# Side-chain recognition at the surface of an O-methyltransferase

The target is demethylrebeccamycin-D-glucose O-methyltransferase, and the binder is a 65-residue minibinder that meets it with two helices.

Target sequence: MFNQNQEQNKINESKLYEFAERVMGDLAATLSSVMVNVGDRLGLYEALANADKPLDSYELSRITGTSERCIREWLANQAAGGYIVYDKETKRYSFPDEHAMVLANINSPIYLLGGFQAASSYFKDVEKISEAFKTGKGLSWGDHSHDLFEGTERFFGPNYRANIITSWIPSLDDGKVEENLKKGVVVADVGCGHGLSTIIMAKAYPNSKFVGFDNHGPSINRARKLAQEEGLREDRITFEIQSAKNYPLLIPDTKYDLITIYDALHDMDDPVGAAHHALKSLKEDGTIMLVEPFSNDNLEDNLTPLGRIMFAASASACVLSSMACNGPALGAQAGQSKIAEIMKKAGFKRFRLTTQTQVNMVYEAKPSQT

Starting binder sequence: SEIEEQLEQTFEEMMSVSEQIKEQAERYLATDDRAERKRLRKRMSRLNREFAALFHRLLELAAEA

The two are predicted to dock like this:
Amino acid sequence: MFNQNQEQNKINESKLYEFAERVMGDLAATLSSVMVNVGDRLGLYEALANADKPLDSYELSRITGTSERCIREWLANQAAGGYIVYDKETKRYSFPDEHAMVLANINSPIYLLGGFQAASSYFKDVEKISEAFKTGKGLSWGDHSHDLFEGTERFFGPNYRANIITSWIPSLDDGKVEENLKKGVVVADVGCGHGLSTIIMAKAYPNSKFVGFDNHGPSINRARKLAQEEGLREDRITFEIQSAKNYPLLIPDTKYDLITIYDALHDMDDPVGAAHHALKSLKEDGTIMLVEPFSNDNLEDNLTPLGRIMFAASASACVLSSMACNGPALGAQAGQSKIAEIMKKAGFKRFRLTTQTQVNMVYEAKPSQT
Amino acid sequence: SEIEEQLEQTFEEMMSVSEQIKEQAERYLATDDRAERKRLRKRMSRLNREFAALFHRLLELAAEA
Repeated sequence: MFNQNQEQNKINESKLYEFAERVMGDLAATLSSVMVNVGDRLGLYEALANADKPLDSYELSRITGTSERCIREWLANQAAGGYIVYDKETKRYSFPDEHAMVLANINSPIYLLGGFQAASSYFKDVEKISEAFKTGKGLSWGDHSHDLFEGTERFFGPNYRANIITSWIPSLDDGKVEENLKKGVVVADVGCGHGLSTIIMAKAYPNSKFVGFDNHGPSINRARKLAQEEGLREDRITFEIQSAKNYPLLIPDTKYDLITIYDALHDMDDPVGAAHHALKSLKEDGTIMLVEPFSNDNLEDNLTPLGRIMFAASASACVLSSMACNGPALGAQAGQSKIAEIMKKAGFKRFRLTTQTQVNMVYEAKPSQT
Repeated sequence: SEIEEQLEQTFEEMMSVSEQIKEQAERYLATDDRAERKRLRKRMSRLNREFAALFHRLLELAAEA
């Protein structure tokens, strides 16, 4: 009797050690992520990727203008984690091309370093995030460190560069949106951030005019600088500080042919209101393209390694940003059905998923059924 | 192991699909023929869905290994 009750209450040691081992691995990854961010900030992965031979700690420190003793410890951490390969005979470190695709090549479809930068912002803001969880008052997107903005852009940027021109825009309205962009039309990019998406489109469609809107002044200032550095003239691309519910027409009395919202709708305080303003700003035969993080509709289908990443980011920033302005707190994992409901409530008559990638879903909506 | 075999097979298939996407994107940029562009858009859309599914499967397998 007593032994059976003790056996029923006894900790399953196999289950305990399996879980402890997984948590220990997560702890090792978490501590190493500090070194990943240091490597990113100092260009250490790029230096290793550009080297034509394995390097020792003296060579790497010399190339990067860093302390050899600090680099030696950094290399040891990276080698222990298998990011960099150590050869004990030569005491040199090599950086496989496959690893460089993940950690150095910003145009690789599996480049992940931006995610580590974004994560560093969440750690800086743990106290603010914890307070927002207690009060339910949210945390404004602009109250995070700059690493959130830059890191998020770098996480999705490879996808944007690979897909906007060759896949996403061509998928709209049976290719008519692309044809119109080639002829010359007016486009608004709402929630444009630092303007990466806006700049990509403006470079590809020289006959069209583009305006980026964002309510975050520092982001708009950076977007203007980046467009100037890319040689884009002010008569082809502009950036304005505006809310998603109040932005003007770029050209008086000329509604937009295309409105784009890249990874921004789910963060908004009033996504229905933003979508409704877009509807009123579109030509009757115009199109809105929504790009959102990849997500299934049901929680159980998002309990995945990608979902683990996305729920952490969503809980730390996306949900809280919307809550800061009393928004619906859609989160980064809202899914197609919820996005469709928002667009229907805003008055759009057509909505469909046009295409997707490993980290994004792309939706089309139109003002009219035809 | 079976998981390691599935990882290798999934990765190889994913890389094959990635190369096809790159090839189709290059063809898309090189042509002005509307019928060919329409066929390429459909093919790229299918390939992008396949890549996404393989990528997500690869992450699941890696988390189990």

The site on the target includes a stretch from T166 to E179, the helical residues P305 and L306, a strand and loop from T354 to Q358, and the loop residue I110. All structures and outcomes here are computed; none is measured. Each candidate makes one substitution in the incumbent, the best design so far, and is compared with it.

## 1. L29Y

L29, in the binder's first helix, packs against target T166. The L29Y variant is predicted to bind far less avidly than the incumbent, which is still the starting design. No reliable pose emerges, perhaps because the larger, stiffer ring cannot fit where leucine does.

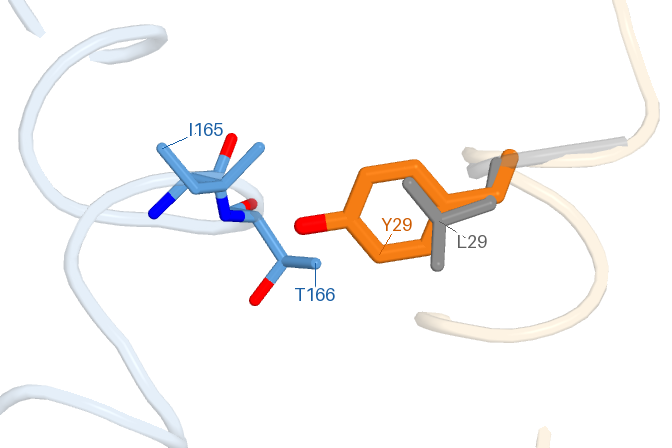
L29Y, overlaid on the earlier design's pose beside I165 and T166, with the old side chain gray, the new one orange and target residues blue. In every panel, a dashed line is a polar contact in that particular model; the text goes by what most predictions agree on, which may be fewer bonds.

## 2. N48D

N48, in the binder's second helix, hydrogen-bonds to target S167. The model suggests that N48D leaves affinity much lower than before, and it cannot place the binder with confidence. Aspartate keeps the shape of asparagine but cannot donate a hydrogen bond, and its charge may be costly to bury.

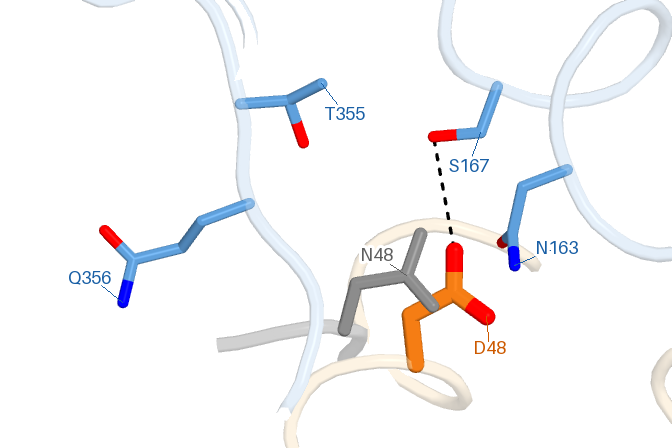
N48D with target N163, S167, T355 and Q356.

## 3. R41N

Binder R41, in the second helix, packs on target P170, forms a salt bridge with D174 and hydrogen-bonds to the backbone of both. R41N seems, by prediction, to diminish affinity. The binding geometry becomes uncertain. Short, neutral asparagine presumably cannot replace arginine's combination of reach, charge and donor groups.

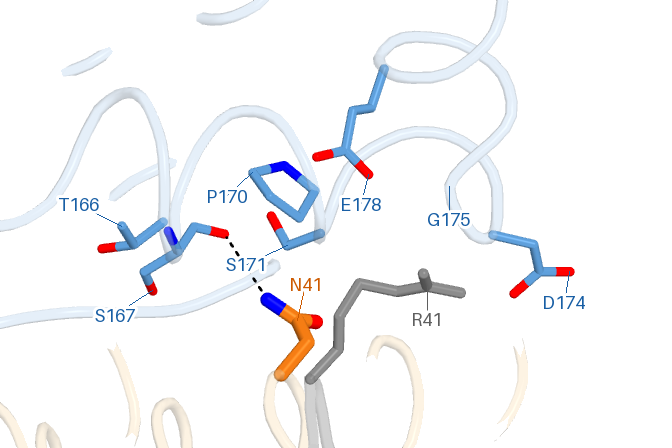
R41N with target residues including P170, D174, G175 and E178.

## 4. Y28F

Y28, in the binder's first helix, rests on target P170 and E178 and hydrogen-bonds to the latter. With Y28F, predicted binding is down against the incumbent, and no dependable pose is found. Only the hydroxyl is removed, which points to its bond with E178 as an important contribution.

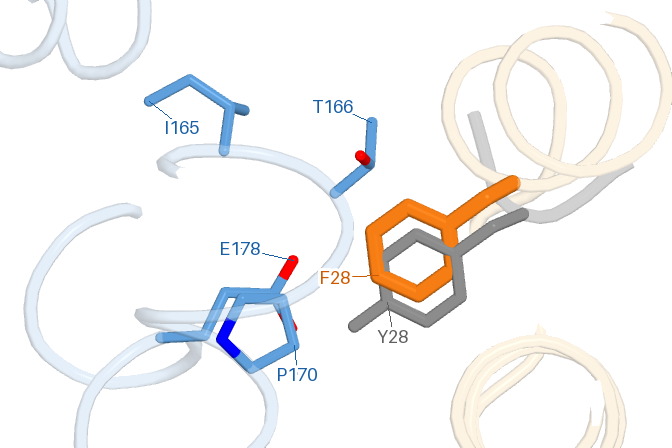
Y28F with target I165, T166, P170 and E178.

## 5. R34K

Binder R34, early in the second helix, forms a salt bridge with target E179. R34K renders the binder more potent in predicted binding, and this candidate becomes the incumbent. Lysine makes the same salt bridge, so the contacts do not explain the gain.

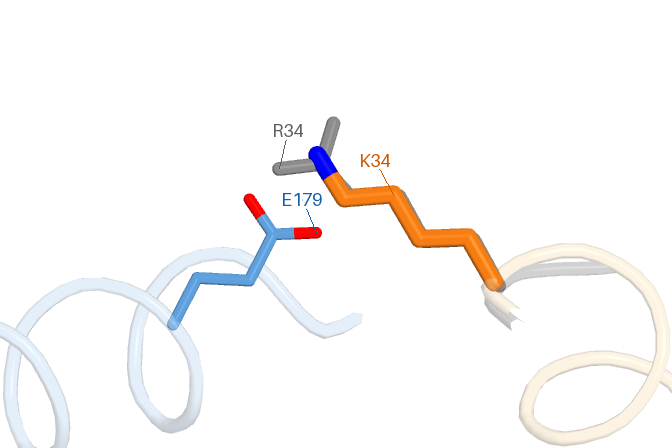
R34K with target E179.

## 6. N48Y

The next substitution returns to binder N48, the hydrogen-bond partner of target S167. N48Y yields a binder expected to grip far less firmly than the incumbent. Again there is no trustworthy pose. Taken with N48D, this suggests a position that needs a side chain both compact and neutral.

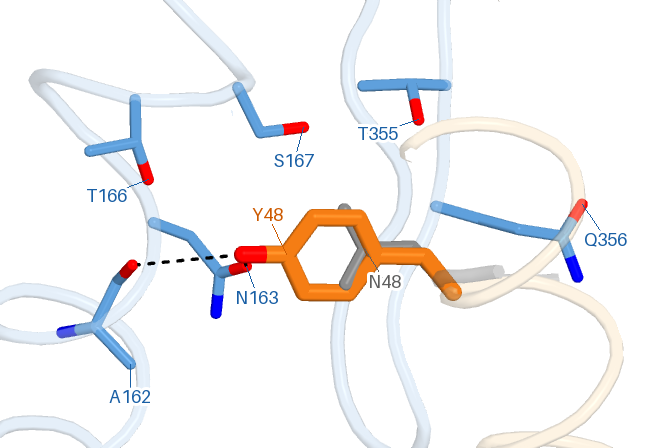
N48Y with target residues including N163, S167, T355 and Q356.

## 7. S45T

Binder S45, in the second helix, only grazes T354 and T355 on the target strand. The S45T variant is predicted to bind more avidly than the incumbent and replaces it, carrying R34K forward. Threonine touches the same residues just as lightly. Its extra methyl group may fill a little space, but the contacts offer no clear cause.

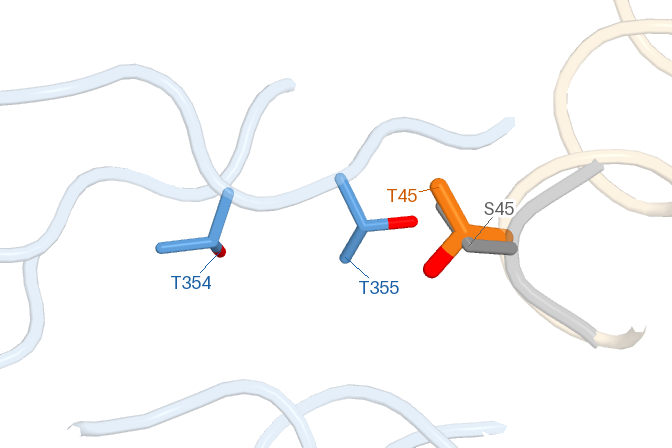
S45T with target T354 and T355.

## 8. F51K

F51, in the binder's second helix, packs against target P109 and Q358. The model suggests that F51K leaves affinity far lower than before. It gives no convincing pose, probably because a flexible, charged chain is a poor replacement for a broad nonpolar face.

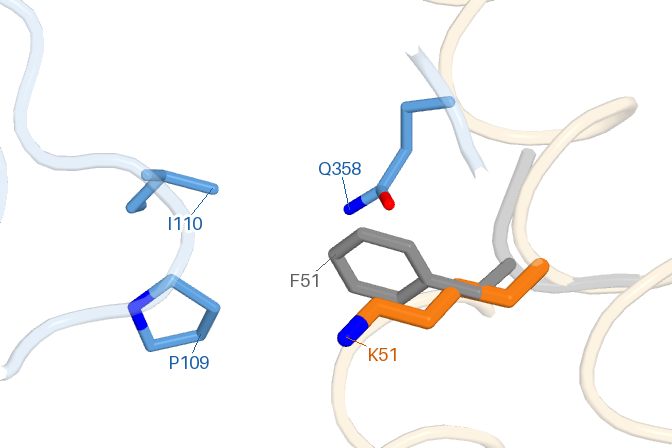
F51K with target P109, I110 and Q358.

## 9. T45Y

The recently introduced binder T45 brushes target T354 and T355. T45Y seems to diminish affinity in the prediction, so threonine stays. Yet tyrosine packs against both residues, and binder F51 gains a contact with target I110. The contacts do not account for the loss: touching more of the target is no guarantee of a better design.

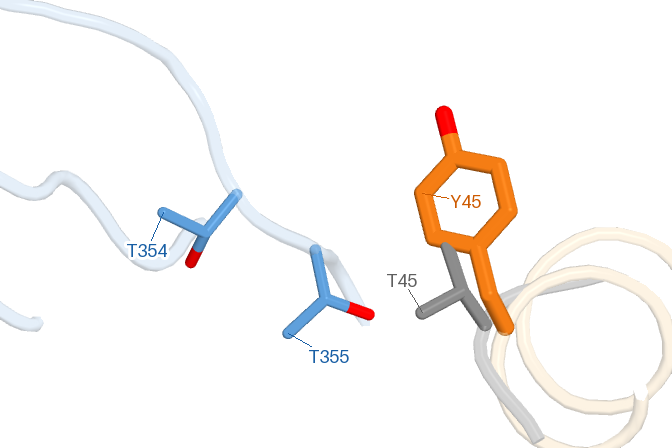
T45Y with target T354 and T355.

## 10. R49P

Binder R49, midway along the second helix, packs on target Q356. With R49P, computed binding is down against the incumbent. Proline still meets Q356, but other binder residues lose contacts: K34 its salt bridge to E179, R41 its hydrogen bond to the P170 backbone, and A52 its packing on Q358. Proline lacks the backbone NH that a helix relies on, so a distortion may spread in both directions.

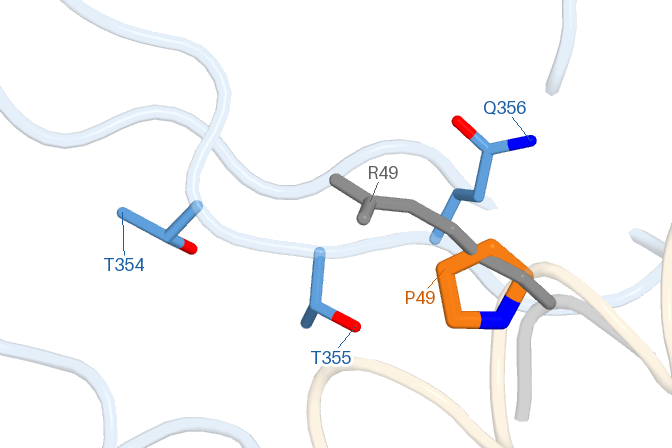
R49P with target T354, T355 and Q356.

## 11. M15E

M15, in the binder's first helix, packs against target M101. M15E renders the binder far less potent in predicted binding. Its placement is no longer reliable. The likely difficulty is a carboxylate, which prefers water, set against a nonpolar neighbor.

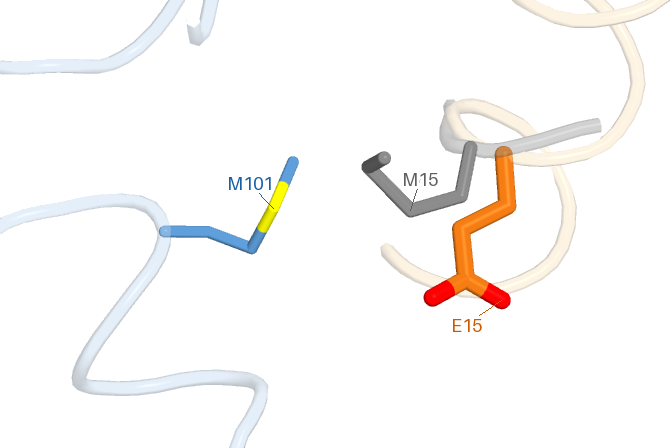
M15E with target M101.

## 12. L59V

Binder L59, near the end of the second helix, packs on target P305 and L306. L59V yields a binder expected to grip much less firmly than the incumbent. Valine keeps P305 but loses L306, while binder M14, F51 and E60 part from target I110, P109 and P305, respectively. Being shorter and less suited to a helix, valine may loosen this whole end of the interface.

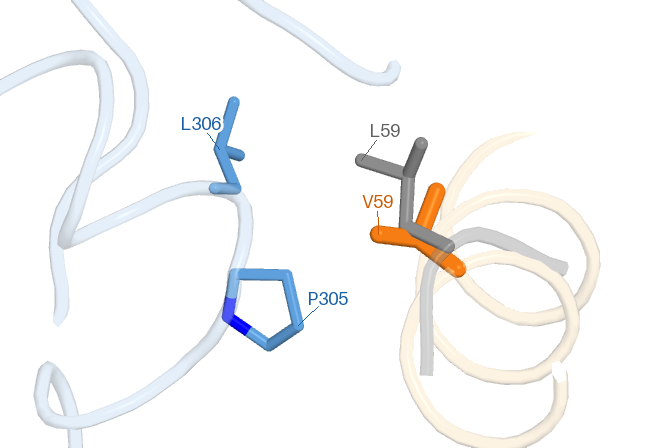
L59V with target P305 and L306.

## 13. Y28L

Binder Y28 still packs on target P170 and E178, with its hydrogen bond to E178. The Y28L variant is predicted to bind less avidly than the incumbent. Leucine packs on T166 and P170 but leaves E178 altogether. As with phenylalanine, nonpolar bulk apparently cannot make up for the missing hydroxyl.

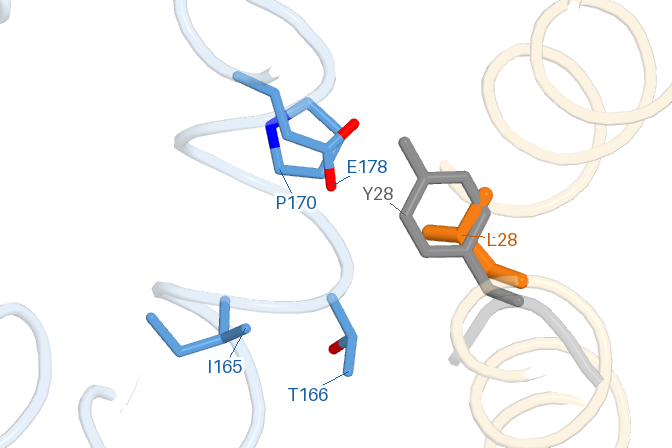
Y28L with target I165, T166, P170 and E178.

## 14. E60L

Binder E60, late in the second helix, lies against target P305. The model suggests that E60L leaves affinity far lower than before. Leucine hardly reaches P305, and binder M14 and F51 lose their packing on target I110 and P109. Glutamate's unbranched stem may fit the proline ring better, although the size of the loss is hard to explain from this contact alone.

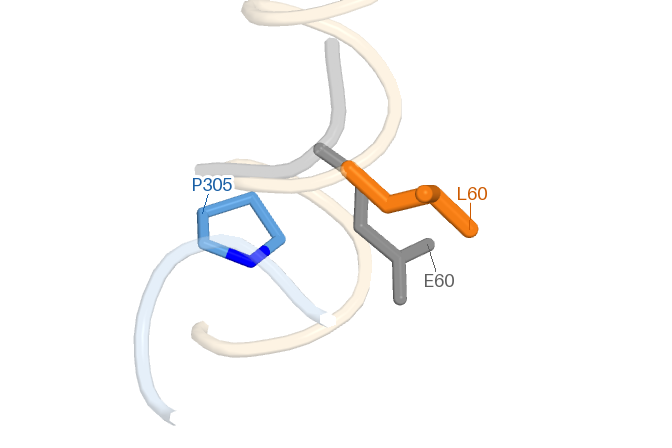
E60L with target P305.

## 15. Q24N

Q24, in the binder's first helix, has no lasting contact with the target. Q24N seems, by prediction, to enhance affinity, and the candidate becomes the incumbent. Asparagine makes no steady contact either. Elsewhere, binder M44 gains packing on target S167, while binder M14 and M15 leave target I110 and M101, and R41 loses its hydrogen bond to the P170 backbone. The benefit is presumably indirect, and these exchanges do not establish its cause.

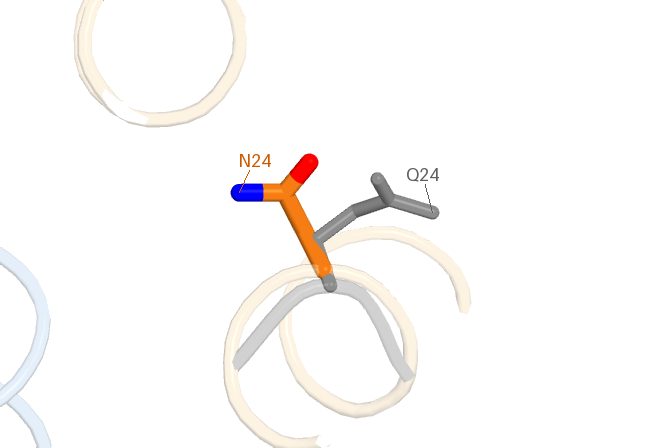
Q24N, with no target residue close enough to be drawn.

## The resulting design

The best design combines R34K, S45T and Q24N. It is predicted to bind far better than the starting design, with a confidently modelled interface.

Final binder sequence: SEIEEQLEQTFEEMMSVSEQIKENAERYLATDDKAERKRLRKRMTRLNREFAALFHRLLELAAEA

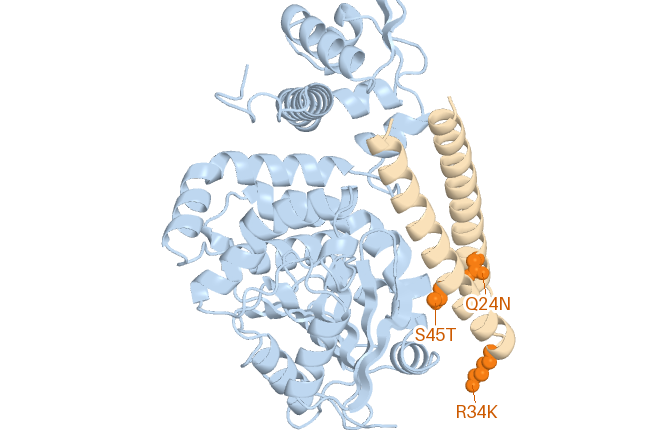
The whole final complex, with the target pale blue, the binder pale orange and the side chains that differ from the start as orange spheres.

## What the target asks of a binder

Around target P170, the predictions favor side chains that both pack and donate hydrogen bonds: binder Y28 toward E178, and R41 toward D174, where it also pairs charges. Nearby, they favor leucine at binder position 29 against T166 and a small, neutral amide at 48 against S167. Binder R37 adds a salt bridge to E178, though it is never varied.

At the other end, the predictions favor an aromatic ring over lysine at binder position 51, against Q358, and favor L59 and E60 against P305. Binder F55 on I110 and Q358, and H56 on F294, L306 and Q358, also belong to the modelled interface but remain untested.

The predicted gains come from conservative substitutions at the margins: threonine at 45, which ends up packing on target T355, and lysine at 34 and asparagine at 24, neither of which has a steady contact in the final complex. The predictions disfavor the charges tried at 15, 48 and 51, tyrosine at 29, 45 and 48, shorter side chains at 41 and 59, leucine at 60, proline within the second helix, and removal of the Y28 hydroxyl.